Student: The target is a DUF218 domain-containing protein from Rhodobacterales.

Target sequence: MTDAFILGAAVWPGEQPSPALERRVLHGAALYHAGEVSRLVCCGGVGKHGPSEAEVMARLLRAQGVPEAALVLEDRSTTTRENIAFGLAQSDAQEAIVLITDGYHAPRACATARALGVAALASCPHHKPRPRAYLREGGAWLKFLWWRGFGR

Starting minibinder sequence: SEFDKLSEEEKLKKMSEYFDEVFPKKFEENSKKAEEIVKRNPGFSGLQTAFLHLIYAVEAFFQAVDDVLEKLIGDPPDEDNYDFNEDLD

A model of the two together, with the target as the first chain:
């Protein structure tokens, strides 16, 4: 049994998935239908716009034919660290997990999982990121270093 | 849009003017967040305090860049600002 964690991205106005949220979810659905993962852990609470990211993911996954039994919703997290930590609390996985996120984020996502003591491999949809995505990731890496250095 | 019709030089000037309007507000807001964290953590070293202020200053800069892009170029709302705006409590 292999659990895949779909890491959160923004919900846009009107309960619409952002393009990042949508492509991560569709990638997760593809992995499930290919038999590469057995459960999808939808990670993400309420951000700037509701409903929760996990709820929007679940709606998309149901529309993609993923059965309810394969879905686990973690709808309280607001950070990558919490996505993984809270997802692990709801996961029975004793083995490596798959982290579904964009390629620009995957290194920090995997580093976060490693710091939380879980083996993880990233699986990323194909996407050419805008320069903004790299700049934000750079800023987020500073906060990651703060957490690792000072534990907050 | 009126912005799209400008020359490259005019576009840069307008972006710079808007950035100068927005950045001080973001910087002030983020500086307050950093000061609140320092107040809650009286044991922070000077190095920890300096690094915290650096993190929030860098964040303010990129928040202002995002505002410029959204306002003047019409970029869509942020799709992946996870952790970027995380408070370091």
């Amino acid at each position: 049994m292999t659990d895949a964690f779909i890491l959160g991205a923004a919900v846009w106005p009107g309960e619409q998935p952002s393009p990042a949220l949508e492509r991560r979810v569709l990638h997760g659905a593809a992995l499930y239908h290919a038999g590469e993962v057995s459960r999808l852990v939808c990670c993400g609470g309420v951000g700037k716009h509701g409903p929760s990211e996990a709820e929007v993911m679940a709606r998309l996954l149901r529309a993609q034919g993923v059965p309810e039994a394969a879905l686990v919703l973690e709808d309280r997290s607001t950070t990558t660290r919490e996505n993984i930590a809270f997802g692990l609390a709801q996961s029975d996985a004793q083995e490596a997990i798959v982290l579904i996120t964009d390629g620009y984020h995957a290194p920090r996502a995997c580093a976060t999982a490693r710091a939380l003591g879980v083996a993880a491999l990233a699986s990323c949809p194909h996407h050419k990121p805008r320069p903004r995505a790299y700049l934000r990731e750079g800023g987020a890496w500073l906060k990651f270093l703060w957490w690792r250095g000072f534990g907050r | 849009s009126e912005f799209d019709k400008l020359s490259e030089e005019e576009k840069l000037k307008k972006m710079s003017e808007y950035f100068d309007e927005v950045f001080p507000k973001k910087f002030e807001e983020n500086s307050k967040k950093a000061e609140e964290i320092v107040k809650r953590n009286p044991g922070f070293s000077g190095l920890q305090t300096a690094f915290l202020h650096l993190i929030y200053a860098v964040e303010a800069f990129f928040q202002a860049v995002d505002d410029v892009l959204e306002k003047l170029i019409g970029d869509p709302p942020d799709e992946d600002n996870y952790d970027f705006n995380e408070d370091l409590d």

All structures and effects on binding here are computed, so they are plausible estimates rather than measurements. What does E79D/N81D in the binder do in the first round?

Tutor: Predicted binding is essentially unchanged. The shorter D79 keeps hydrogen bonds to the backbone of target A10 and A20 but loses the salt bridge to R23. Binder D81 gains a salt bridge to target R136 while binder D78 loses its own, so the gains and losses may cancel. The starting sequence remains the working design.

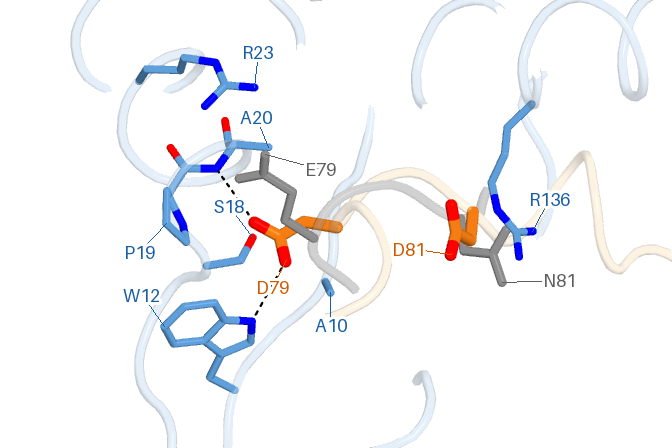
E79D/N81D near target A10, W12, R23 and R136, with old side chains in gray, new ones in orange and target residues in blue. Only one of the repeated predictions is pictured each time, with dashes for its possible hydrogen bonds; only those that persist from model to model count as bonds in the text.

Student: What about L52E, in the binder's second helix?

Tutor: Predicted affinity falls sharply. L52 rests against target W146, and with glutamate there the binder has no reliable placement. A likely reason is the cost of pulling a charged group out of water to cover a largely nonpolar ring. Leucine stays.

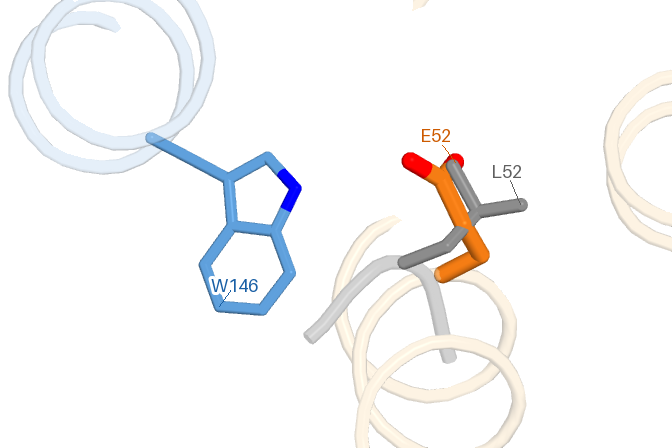
L52E beside target W146.

Student: How does I55W/D75E fare?

Tutor: Predicted affinity is much lower. I55, on the same helix, fits among target L142, K143 and W146, while D75, in the binder's loop, pairs with target R130 and R132. Tryptophan may be too bulky for that space, but the variant's position is too uncertain to show this, and neither mutation is tested alone.

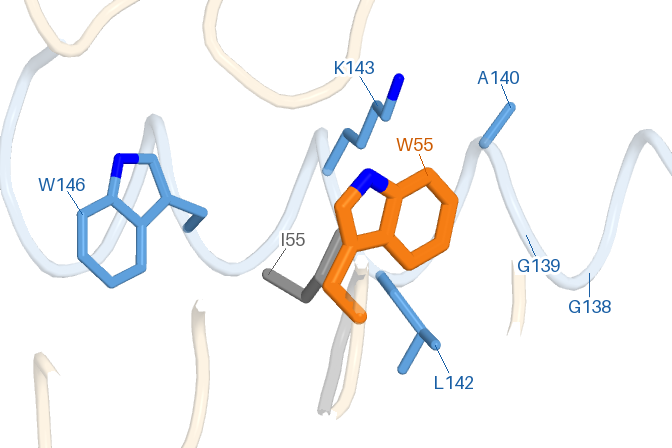
I55W laid onto the working design's pose, among target L142, K143 and W146.

Student: And Q48L/E86W/D89W?

Tutor: This brings a large decrease in predicted affinity. Helix residue Q48 lies against target W146 and F150. In the loop, E86 forms a salt bridge with target R81, and D89 has a backbone hydrogen bond with target R152. No dependable complex emerges for the variant. Replacing two acids with large rings may suit this basic surface poorly.

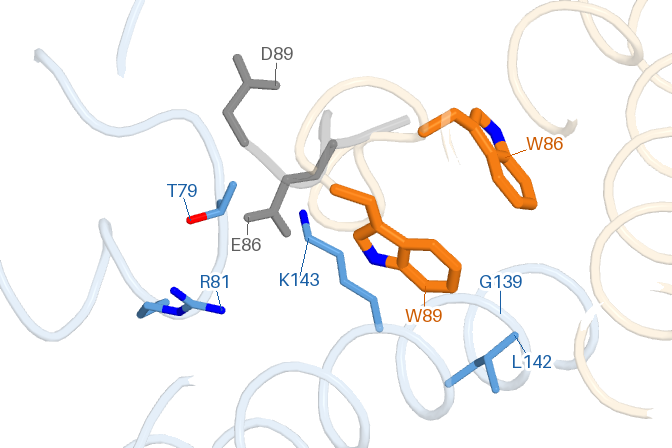
E86W and D89W, with target T79, R81, L142 and K143.

Student: What happens with F51D/P77V/D78P?

Tutor: Predicted binding is greatly reduced, and the bound arrangement becomes uncertain. In the working design, F51 covers target W146 and F150, P77 and D78 make backbone hydrogen bonds with target W12, and D78 pairs with target R136. A charge facing the aromatic patch could be responsible, as could a loop reshaped by moving the proline.

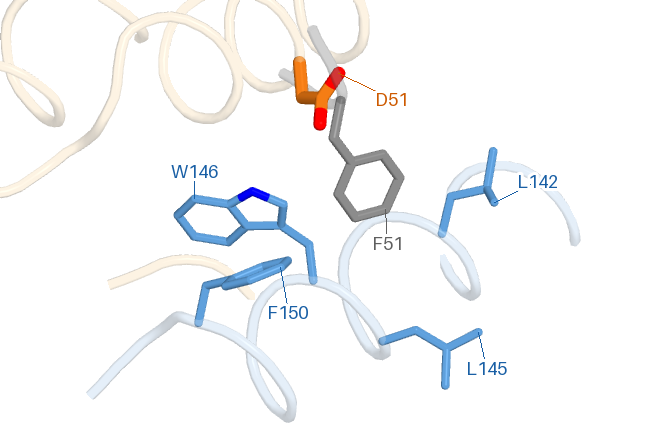
F51D with target L142, L145, W146 and F150.

Student: Suppose the helix residues stay hydrophobic, as in F51V/I55L?

Tutor: Predicted affinity still drops steeply, leaving no trustworthy structure to inspect. Together, F51 and I55 cover target L142, K143, W146 and F150. Valine is smaller than phenylalanine, and leucine branches differently from isoleucine, which suggests that this patch needs a matching shape as well as nonpolar chemistry.

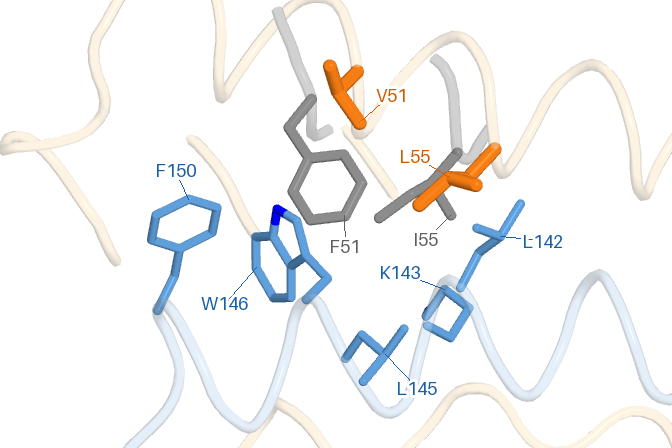
F51V/I55L facing target L142, K143, L145, W146 and F150.

Student: What does F62W/D80I/N81W do?

Tutor: Predicted affinity decreases. Helix position 62 still touches target L135, and loop position 81 still touches target R136. I80 trades a salt bridge with target R24 and a hydrogen bond with Y104 for contact with A10. The binder also shifts, separating its V58 from target L142 and its D78 from target R136. Any of these losses might contribute.

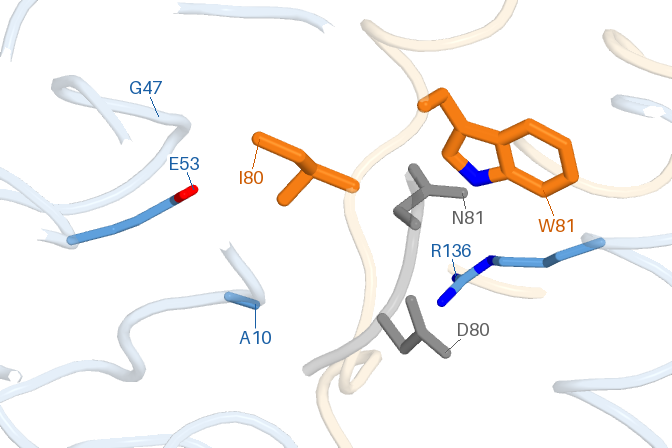
D80I and N81W near target A10, G47, E53 and R136, with the old binder laid onto the new pose.

Student: How about F84Y/L88K, both in the loop?

Tutor: Predicted affinity is lower, so the starting sequence is still the working design. F84 sits against target R136 and G139, and L88 against target K143 and W146. The variant cannot be placed with confidence, but lysine at 88 would put a positive charge beside target K143, which may be unfavorable.

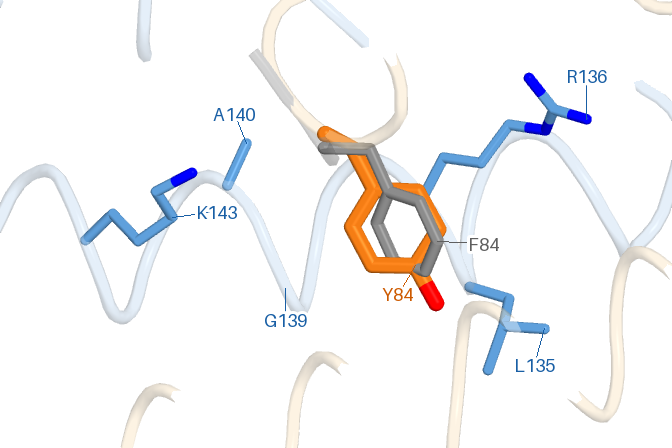
F84Y with target L135, R136, G139 and K143.

Student: What comes of D80Y/D87N?

Tutor: Predicted affinity rises, and both mutations enter the working design. D80 interacts with target R24 and Y104 but lies near the like charge of D102, whereas Y80 only grazes target A10. Position 87 has no lasting contact either way. Elsewhere, binder D83 and L88 gain backbone hydrogen bonds with target K143 and W146, while other loop contacts disappear. These exchanges do not clearly explain the gain.

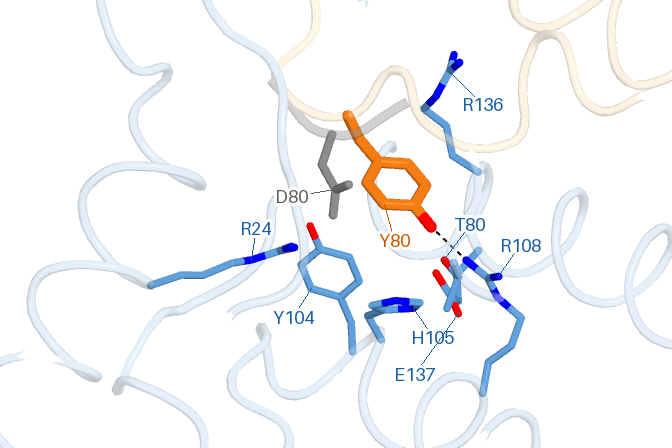
D80Y with target R24, Y104, R108 and R136.

Student: And D75L on that background?

Tutor: Predicted binding is reduced. D75 forms salt bridges with target R130 and R132, while leucine finds no steady partner. Binder E70 picks up target R132, apparently without making up the loss. This single mutation suggests that the arginine pair favors an acid here, and D75 stays.

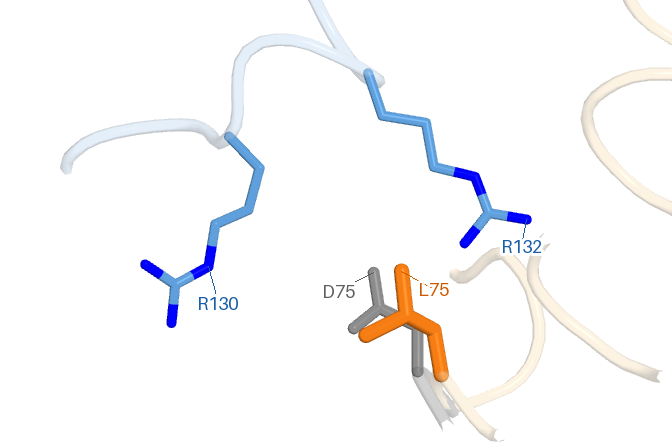
D75L beside target R130 and R132.

Student: What does the round with L69A/N81D/F84K show?

Tutor: Predicted affinity increases, and all three are carried forward. N81 has no stable contact by now, whereas D81 lies against target K48 and hydrogen bonds to its backbone. Binder E79 also gains a hydrogen bond to target Y104, though near the negative D102. The smaller A69 only brushes target R132, and K84 replaces packing against target R136 with a close approach of like charges. The new hydrogen bonds may outweigh those costs, but no single mutation can take the credit.

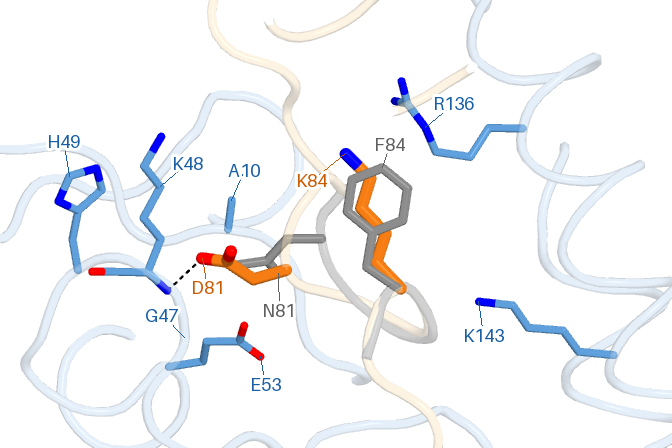
N81D and F84K with target K48, E53, R136 and K143.

Student: Back on the helix, what about F62N?

Tutor: Predicted binding is improved, and N62 joins the working design. Phenylalanine leans on target L135 and R136. Asparagine keeps the L135 contact and adds a hydrogen bond to that residue's backbone, while binder L54 and A69 settle against target L142 and R132. A smaller, polar side chain may satisfy the backbone and let the helix sit more snugly.

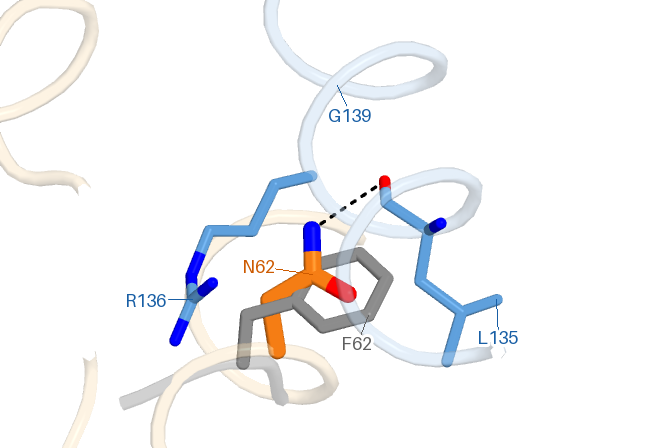
F62N beside target L135, R136 and G139.

Student: How does D66E/P76V/L88W compare?

Tutor: Predicted affinity is far lower. E66 keeps the salt bridges to target R132 and R136, and V76 still meets target W12. W88 stays on target W146 but loses K143, and its backbone hydrogen bond moves to R152. Binder D89 loses its salt bridge with target R152, and binder E86 leaves target T79. The bulky ring may disturb the binder's tail, although the contacts only partly explain so large a drop.

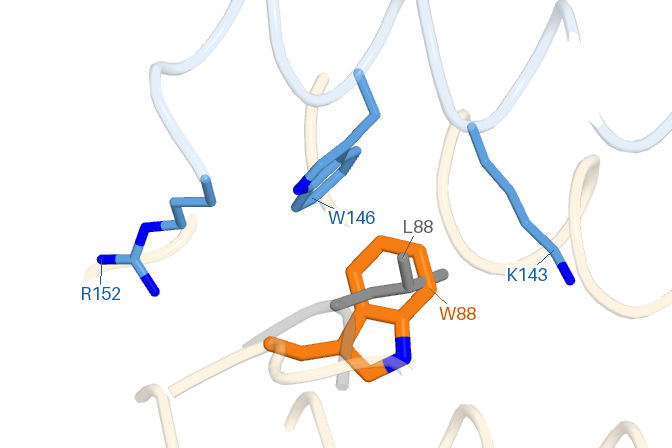
L88W with target K143, W146 and R152.

Student: What if position 80 becomes acidic again, with Y80E?

Tutor: Predicted affinity holds about level, so Y80 stays. The tyrosine now lies against target A10 and K48. Glutamate instead forms a salt bridge with target R24 and a hydrogen bond with Y104, close to the like charge of D102, while binder D75 loses its hold on target R132. The loop seems to have alternative arrangements of similar value, so removing a charge is too simple an explanation for the earlier D80Y/D87N result.

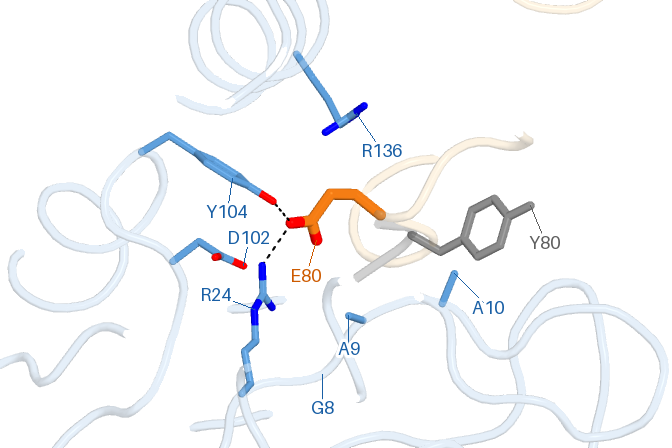
Y80E with target A10, R24, D102, Y104 and R136.

Student: And reversing two loop charges with D78K/D83R?

Tutor: Predicted affinity falls a long way. D78 now pairs with target R130 and makes backbone hydrogen bonds with A10 and S18, whereas K78 merely rests on target W12. D83 has little contact, but R83 lands near target R24 and R108, and the binder shifts. Lost attraction and added repulsion probably both count.

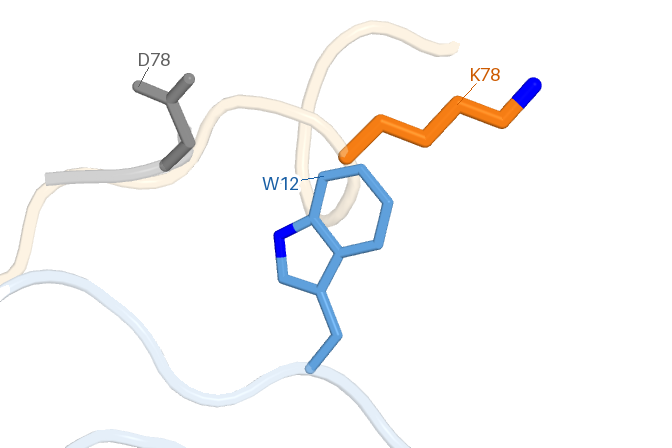
D78K beside target W12, with the old binder laid onto the new pose.

Student: What does D81I do?

Tutor: Predicted binding is much the same, and D81 is retained. In the working design it now only skims target T78, T79 and T80, and isoleucine makes similarly faint contact with target K48. Binder L54 loses contact with target L142 at no evident cost. An acid at 81 therefore seems dispensable in this background.

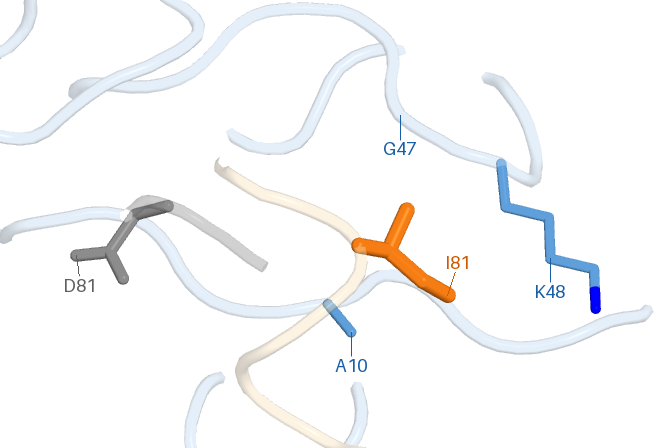
D81I near target A10, G47 and K48, with the old binder laid onto the new pose.

Student: What about D78F/D89P?

Tutor: Predicted affinity decreases, and neither is kept. F78 lies against target R132, A133 and R136, giving up the aspartate's bonds to A10, S18 and R130. P89 touches target W146 and R152 but loses the salt bridge and backbone hydrogen bond with R152. The added packing apparently cannot replace those polar interactions.

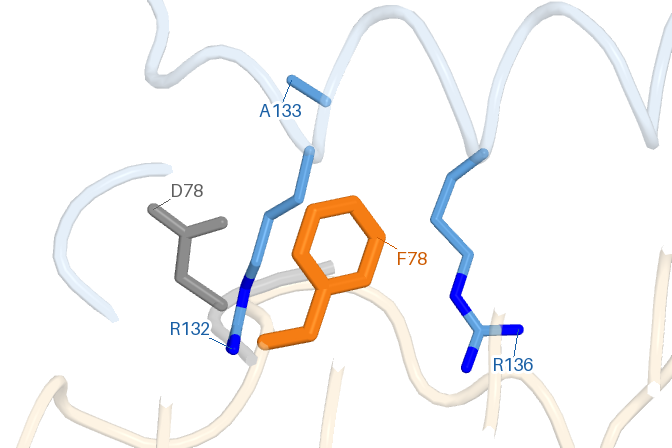
D78F near target R132, A133 and R136, with the old binder laid onto the new pose.

Student: Which design comes out best overall?

Tutor: The one carrying F62N/L69A/D80Y/N81D/F84K/D87N. Its predicted affinity is much higher than that of the start, and its interface is modelled with confidence.

Its sequence is: SEFDKLSEEEKLKKMSEYFDEVFPKKFEENSKKAEEIVKRNPGFSGLQTAFLHLIYAVEAFNQAVDDVAEKLIGDPPDEYDYDKNENLD

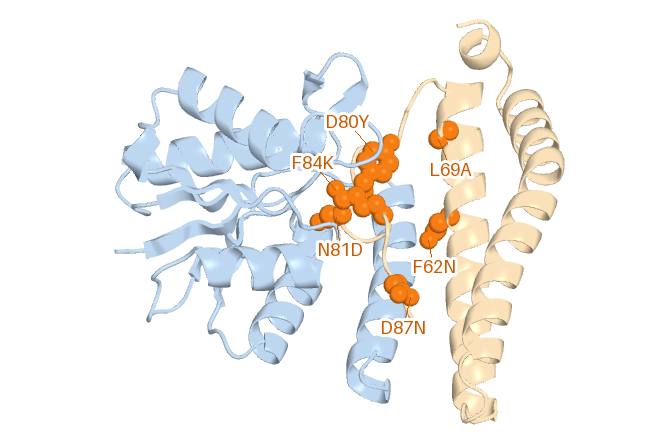
The whole final complex, with the target in pale blue, the binder in pale orange and side chains that differ from the start as orange spheres.

Student: So what does this target want from a binder?

Tutor: The predictions favor a closely fitted hydrophobic helix face, with binder F51, L52 and I55 covering the patch formed by target L142, W146 and F150. Farther along, they favor a small polar residue, N62, that can hydrogen bond to the backbone of target L135.

Around that core, they favor acids facing the target's basic residues: binder E59 and E86 with target K143, D66 with R132 and R136, D75 with R130 and R132, D78 with R130, and D89 with R152. Of these acids, only D75 is tested alone. Binder L88 adds packing against target K143 and W146, while positions 80 and 81 accept quite different side chains.

The predictions argue against an acid at binder position 52 or losing the acid at 75. With less certainty, because those mutations come in groups, they also disfavor reshaping 51 and 55, replacing L88 with lysine or tryptophan, and putting positive charges at 78 and 83.